Editing a helical minibinder against a fungal DUF6593 protein

The surface this binder covers is a patchwork: the end of a helix near the target's C-terminus, bearing tryptophan, leucine and arginine, and neighbouring loops rich in serine and asparagine. The target is a DUF6593 domain-containing protein from Agaricomycetes, possibly just one domain of it. Nothing here is measured; all structures and outcomes come from a prediction model.

Target: MSSGNIVLRFQYPPSGSNSDIRTFRVYHVIGDSSDVAELYRFYHPLTGLSSGVTTFQRRNLTTNVWDSAGQIDWTSNSNATVTFGIDDVNIRDLRRAKKSSSKSRRFKAGGSEYKWKIAENNIDLFCVDSRGRTVATWAQSELTLCVVPSAEAILDHLVVTCLLHLWIRQLGRW

Starting binder, 65 residues in three helices: NEVEEYLQLIRSRFEQATPEQREAMYKDYAKELKEIDGYSEETKKLWKEVYEEIKAGVEADKAAQ

Backbone model:
């Protein structure tokens, strides 16, 4: 009996590397913790503090070739334009709030709208679809993003928006 | 505290940077400091403390030239 979910473990560089959380690898956990396949690579150059271009690649699991999946072009520590393939979208449109007091962060992907929310433990995150069904969960203690199979088509958006929320939270914001 | 972890990373990067890199970091940090008005007073204090450290380091680099 399979779990059915896509389990993605984030791996950050060693603490002595001077990299921030915009540089990391994502592993797809296929079976037990040792049965993994590297699926994404995110790289942010150490050329400045706020500006720079985070590139991200996705591995084609059929050919084992790494494809350029997009980039995040930062103009400040909290402002950027994300490119998914050929489509550009500003970070403000990947983190929309209906009201200034709202803790939900909305984005569009695959023709639908999704919302990230802070879990009851105030640390973990979850993402719901337009009908309120959970499609992804982030477990901070395990550095793991778990995605339902029906949301595989928007996986790039889920990984990137998860990263963006974790980054902005690290800065002391939401 | 995630903010403290990030700011400690900035300190570490600054300590390992060349004088030219430190000057660039100083300019970037000053720009970032302009965007902290929405932070808590505690968080603002932490950001300002690191700013003074960076500024002092750059001034020391210039004095050594």

A script picks the edits. Each variant is made from, and compared with, the best design so far, which I call the incumbent. Edited residues always belong to the binder.

The first variant, D28N with E32I, ranks lower. In helix 2, D28 rests against the target's L49, while E32 hydrogen bonds to the target's S50 and N77. Isoleucine cannot make those bonds, which may contribute, but the model finds no convincing placement for this variant.

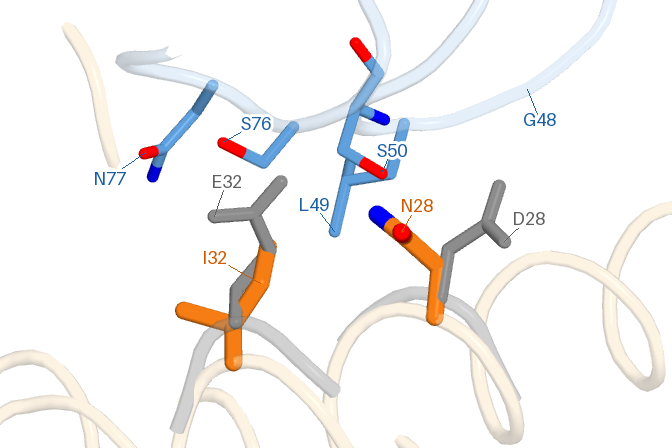
E32I and D28N laid onto the incumbent's pose near target L49, S50 and N77, with old side chains gray, new ones orange and target residues blue. These views use one predicted model apiece and draw its polar contacts as dashes; the text goes by what most predictions agree on, which may be fewer bonds.

E35Q with W47L is predicted to impair binding greatly. E35 only grazes the target's S78, and W47, in helix 3, only grazes its N77 and L171. Such light contacts don't explain why the variant has no reliable pose.

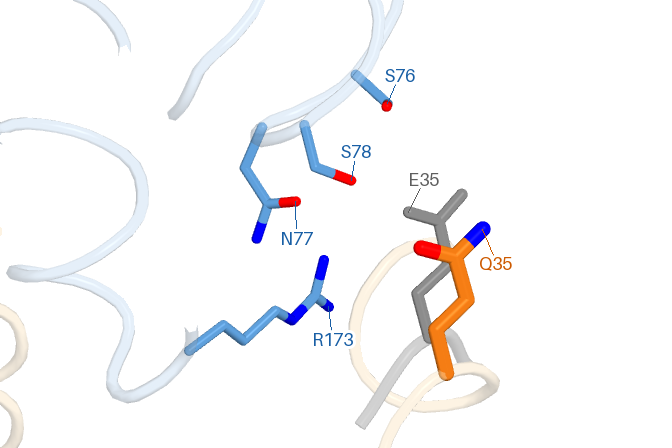
E35Q beside target S76, N77 and S78.

Y6R, E32M and E35V together rank far lower. Y6, in helix 1, lies against the target's W167, Q170 and L171, a largely hydrophobic patch that probably suits a ring better than a charge. Methionine also gives up E32's polar tip, and the binder's placement becomes uncertain.

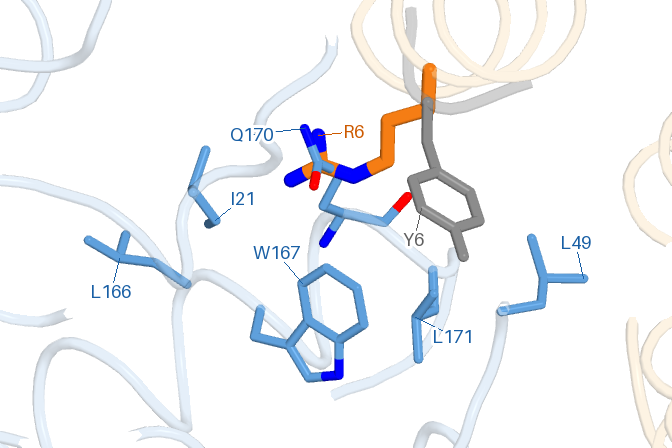
Y6R laid onto the incumbent's pose near target W167, Q170 and L171.

With E2K, R13D and Q16K, all in helix 1, the design is much less likely to bind, by the model. E2 forms a salt bridge with the target's R169, and R13 with its D20; Q16 hydrogen bonds to its N18. The charge reversals would turn both bridges repulsive, though there is no dependable pose to confirm it.

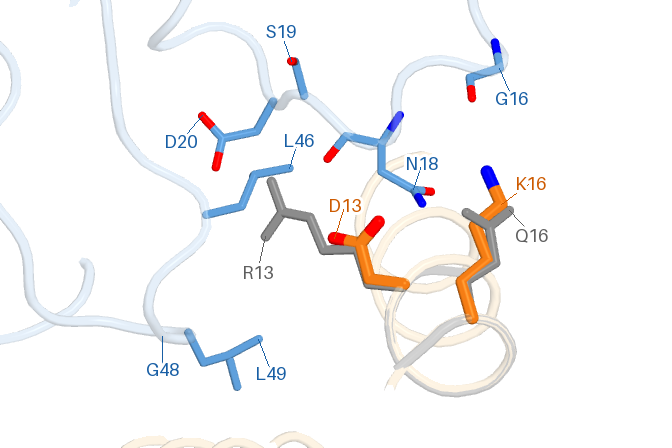
R13D and Q16K laid onto the incumbent's pose near target N18 and D20.

Y6R paired with W47F is inferior by the score. Arginine again replaces the ring on the target's W167 patch, and phenylalanine shrinks a lightly engaged side chain. The model cannot place the binder firmly, and either edit could be responsible.

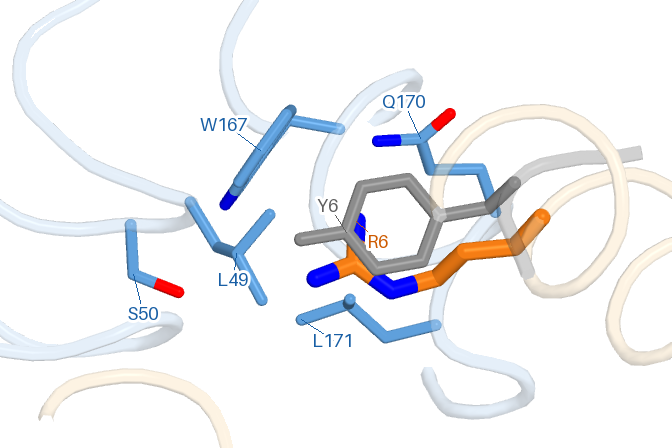
Y6R near target W167, Q170 and L171.

For R13Y with D28W, the modelled interface deteriorates sharply. Tyrosine cannot keep R13's salt bridge to the target's D20, and tryptophan puts a bulky ring where a small acid meets the target's L49. Without a trustworthy pose, I can't separate the two.

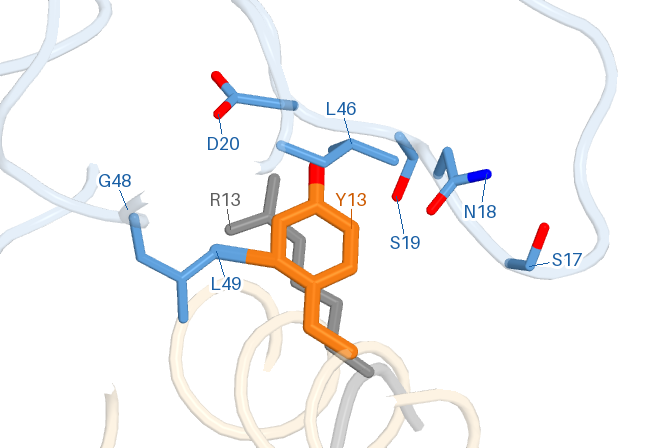
R13Y near target N18, D20 and L46.

K31R with W47Y ranks far higher and becomes the incumbent. Position 31, in helix 2, has no persistent target contact before or after. Y47 trades the tryptophan's glancing touch for a hydrogen bond to the backbone of the target's L171, while the binder's loop residue Y39 loses its own bond there. The new hydroxyl is the likelier cause, though it isn't tested alone.

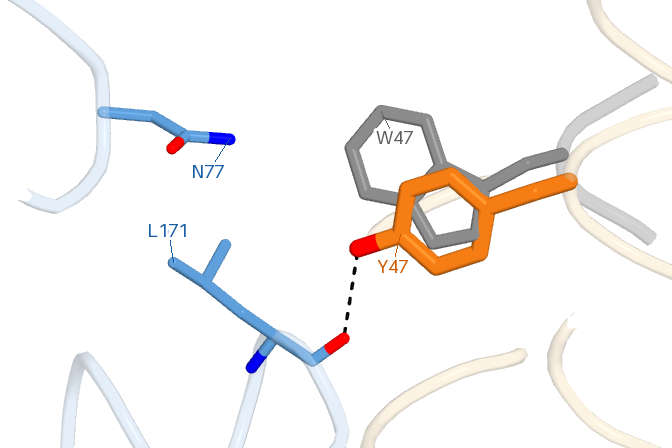
W47Y beside target N77 and L171.

V3A with R13K is predicted to weaken binding substantially. V3 only brushes the target's Q170 to G172. Lysine keeps R13's charge but lacks the flat guanidinium group, which may matter against the target's N18 and D20. No clear pose emerges.

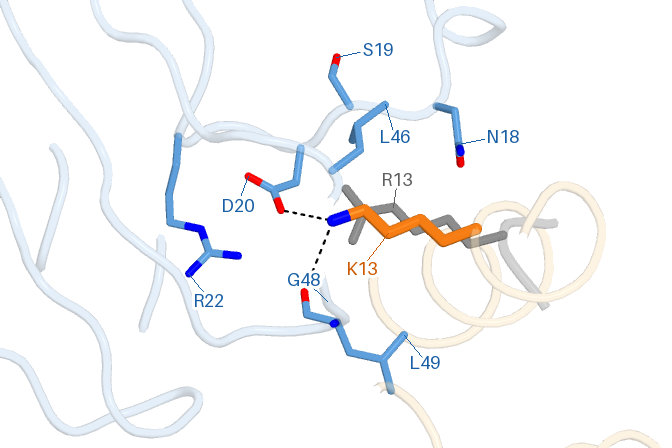
R13K near target N18, D20 and R22.

The combination V3N, Y6D and Y47K is far inferior by the score. Near the end of the target's helix, it swaps a lightly touching valine for an amide, the packing ring for an acid, and the backbone-bonding tyrosine for lysine. Losing both rings is a plausible cause, but the pose is unresolved.

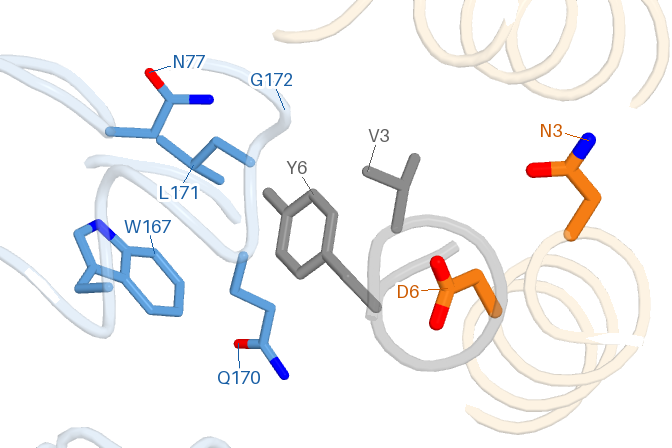
Y6D and V3N laid onto the incumbent's pose near target W167, Q170 and L171.

S12N with Q16A ranks about level, and the incumbent stays. Both original residues hydrogen bond to the target's N18; N12 merely skims it and A16 makes no lasting contact. The binder's R13 also ends up near the target's like-charged R22. Those bonds to N18 look dispensable.

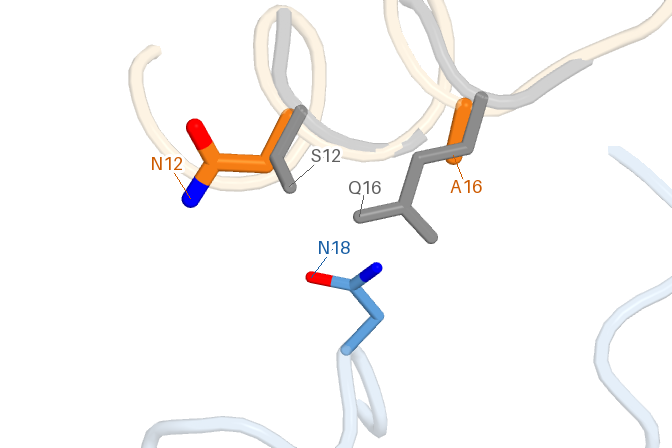
S12N and Q16A beside target N18.

With E2G, I10L and E32L, the modelled interface deteriorates badly. Glycine loses the salt bridge to the target's R169, and L10 meets the target's L49 as isoleucine did. L32 sits against the target's S50 and N77 but loses the bond to N77's backbone, while D28 slips off L49. The binder's V3 and Y6 gain bonds to the target backbone, apparently too little to offset the missing acids.

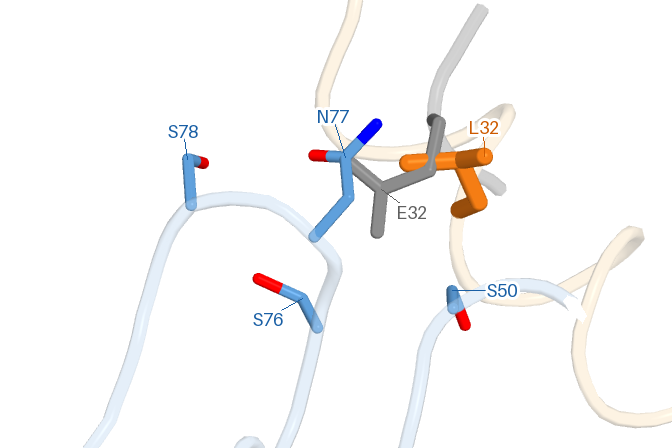
E32L beside target S50, S76 and N77.

D28P with Y47F ranks far lower. Proline is likely to distort helix 2 where it meets the target's L49, and phenylalanine lacks the hydroxyl that reaches the target's L171. Either could explain why the model settles on no pose.

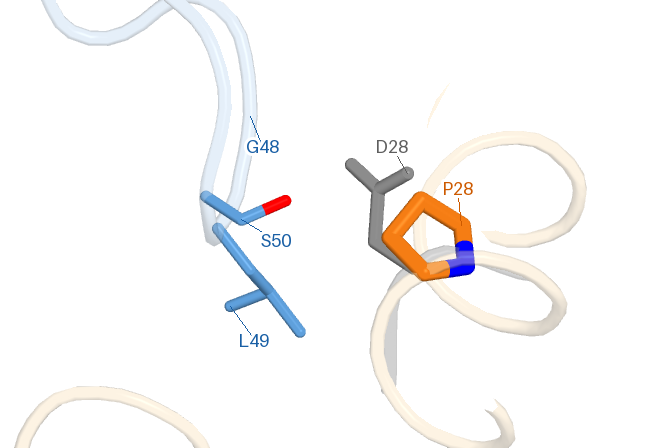
D28P laid onto the incumbent's pose near target G48, L49 and S50.

Y6F with E32D is predicted to improve binding, and both edits carry forward. F6 covers the target's W167, Q170 and L171 just as tyrosine did. D32 keeps the contacts with the target's N77 and adds hydrogen bonds to the S50 and N77 side chains. The binder's M25 now meets the target's G48 and D28 bonds to the S50 backbone, although E2 stops packing on Q170. The shorter acid may seat helix 2 better.

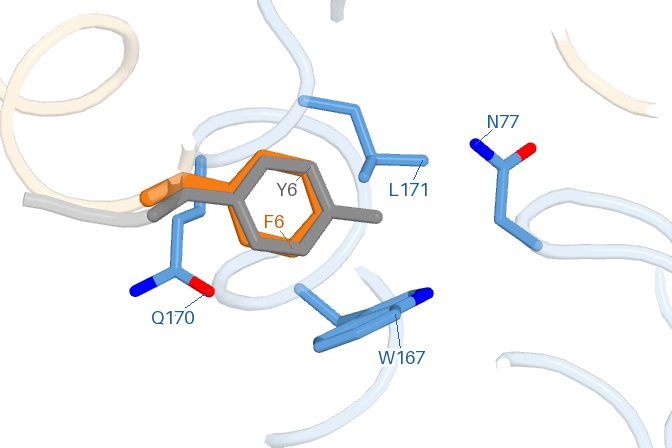
Y6F beside target W167, Q170 and L171.

E2K with L9D is less likely to bind, by the model. K2 faces the target's R169 with a like charge in place of a salt bridge. L9 lies on the target's N18 and D20, whereas D9 holds no contact, perhaps repelled by D20. The binder's Q16 also lets go of N18.

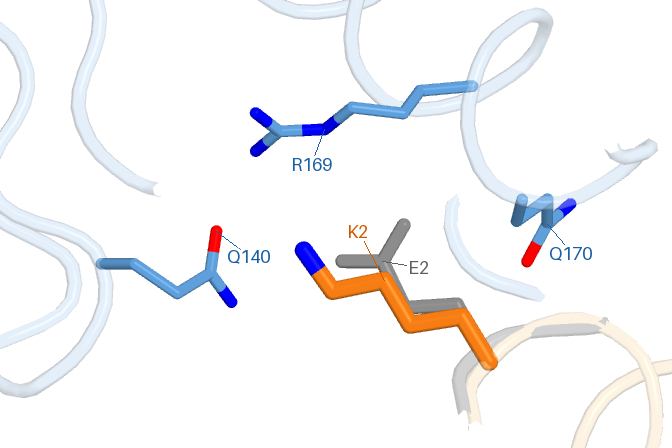
E2K near target R169 and Q170.

F6Y, R13Y and K62R together are superior by the score, giving a new incumbent. Y6 keeps the same packing, and position 62 in helix 3 stays out of steady contact. Y13 gives up the salt bridge to the target's D20 and the bond to its N18 backbone. Instead it spreads over the target's N18, L46, T47 and G48, bonding to the L46 and T47 backbone. The binder's E2 and V3 also gain contacts with the target's Q170. Y13 is the likeliest contributor, which suggests that D28W, or the different background, hurt the earlier R13Y variant.

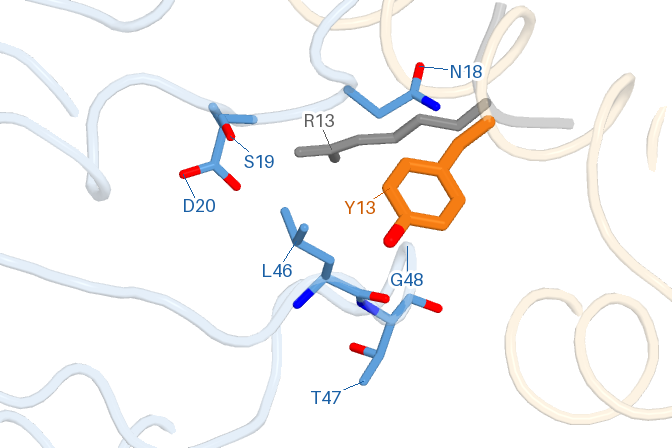
R13Y among target N18, D20, L46, T47 and G48.

D28A with D32L is predicted to impair binding severely. By now D28 hydrogen bonds to the side chains and backbone of the target's S50 and S51, and D32 to its S50 and the N77 backbone. Nonpolar replacements cannot supply that network, which probably explains the lack of a credible pose.

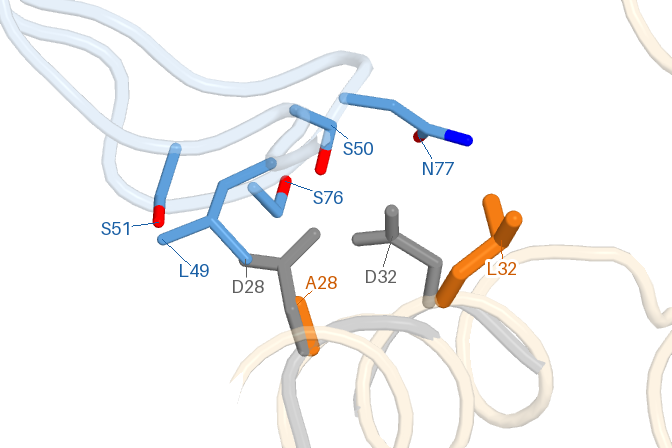
D28A and D32L laid onto the incumbent's pose near target S50, S51 and N77.

Y39F with Y47K ranks lower. F39 still lies on the target's L171 and R173, adding G172, and K47 keeps a bond to the L171 backbone. The binder's V3 loses its backbone bond to the target's Q170, but the contacts at the edited sites don't explain the drop.

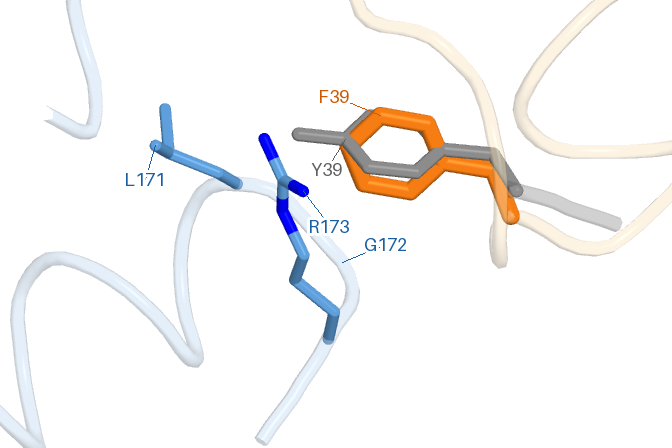
Y39F beside target L171, G172 and R173.

The modelled interface deteriorates greatly with D28E and Y47F. E28 retains the aspartate's contacts with the target's L49, S50 and S51, while F47 loses the bond to the target's L171. Helix 1 loosens too: E2 loses its bridge to the target's R169, and Y13 and Q16 lose contacts with its N18. The missing hydroxyl is a suspect, but the longer acid could also shift the binder.

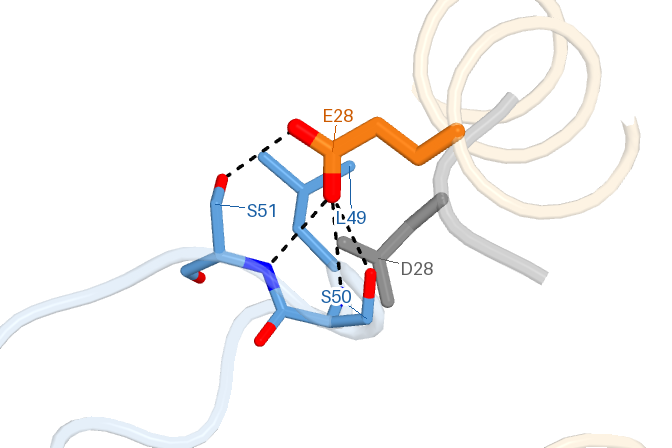
D28E beside target L49, S50 and S51.

E2R with Y39W is inferior by the score. R2 packs against the target's R169 and Q170, but like charges replace the salt bridge, the probable cost. W39 touches the target's L171 and R173 as tyrosine did. The binder's E35 gains a bond to the target's S76, and V3 loses its bond to Q170.

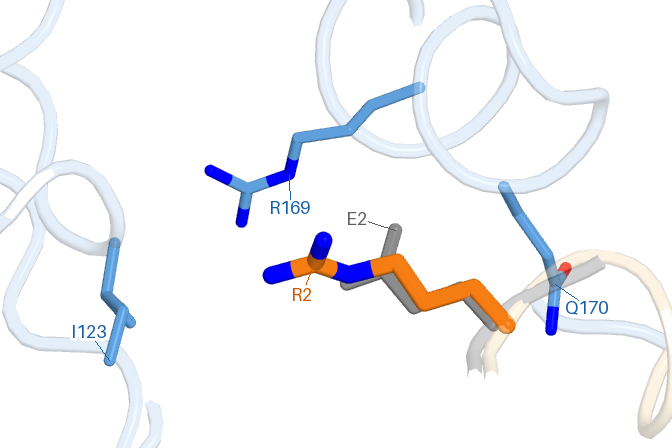
E2R near target R169 and Q170.

The best design is therefore the incumbent established by F6Y, R13Y and K62R. It ranks far higher than the start and has a confidently predicted interface. Its net edits are R13Y, K31R, E32D, W47Y and K62R, and R31 now reaches the target's S50, T75 and S76.

Final binder: NEVEEYLQLIRSYFEQATPEQREAMYKDYARDLKEIDGYSEETKKLYKEVYEEIKAGVEADRAAQ

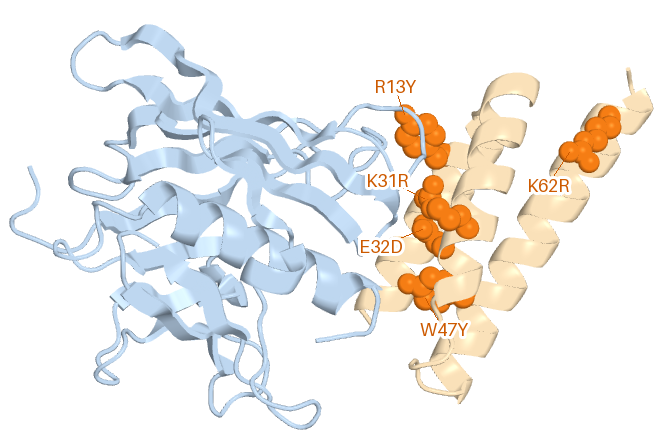
The whole final complex, with the target pale blue, the binder pale orange and side chains that differ from the start as orange spheres.

Since edits always come in groups, preferences at single positions are inferences. At the target's helix, the predictions favor an acid at binder position 2 facing R169, tyrosine or phenylalanine at 6 on W167, Q170 and L171, and tyrosines at 39 and 47 around L171. At the target's N18 and L46 to G48 loops, they favor leucine at 9 and tyrosine at 13, while the polar side chains at 12 and 16 seem optional. At the target's S50, S51 and N77, they favor short, hydrogen-bonding aspartates at 28 and 32, with arginine at 31 alongside. They argue against a positive charge at 2, any charge at 6, nonpolar residues at 28 or 32, and leucine, phenylalanine or lysine at 47.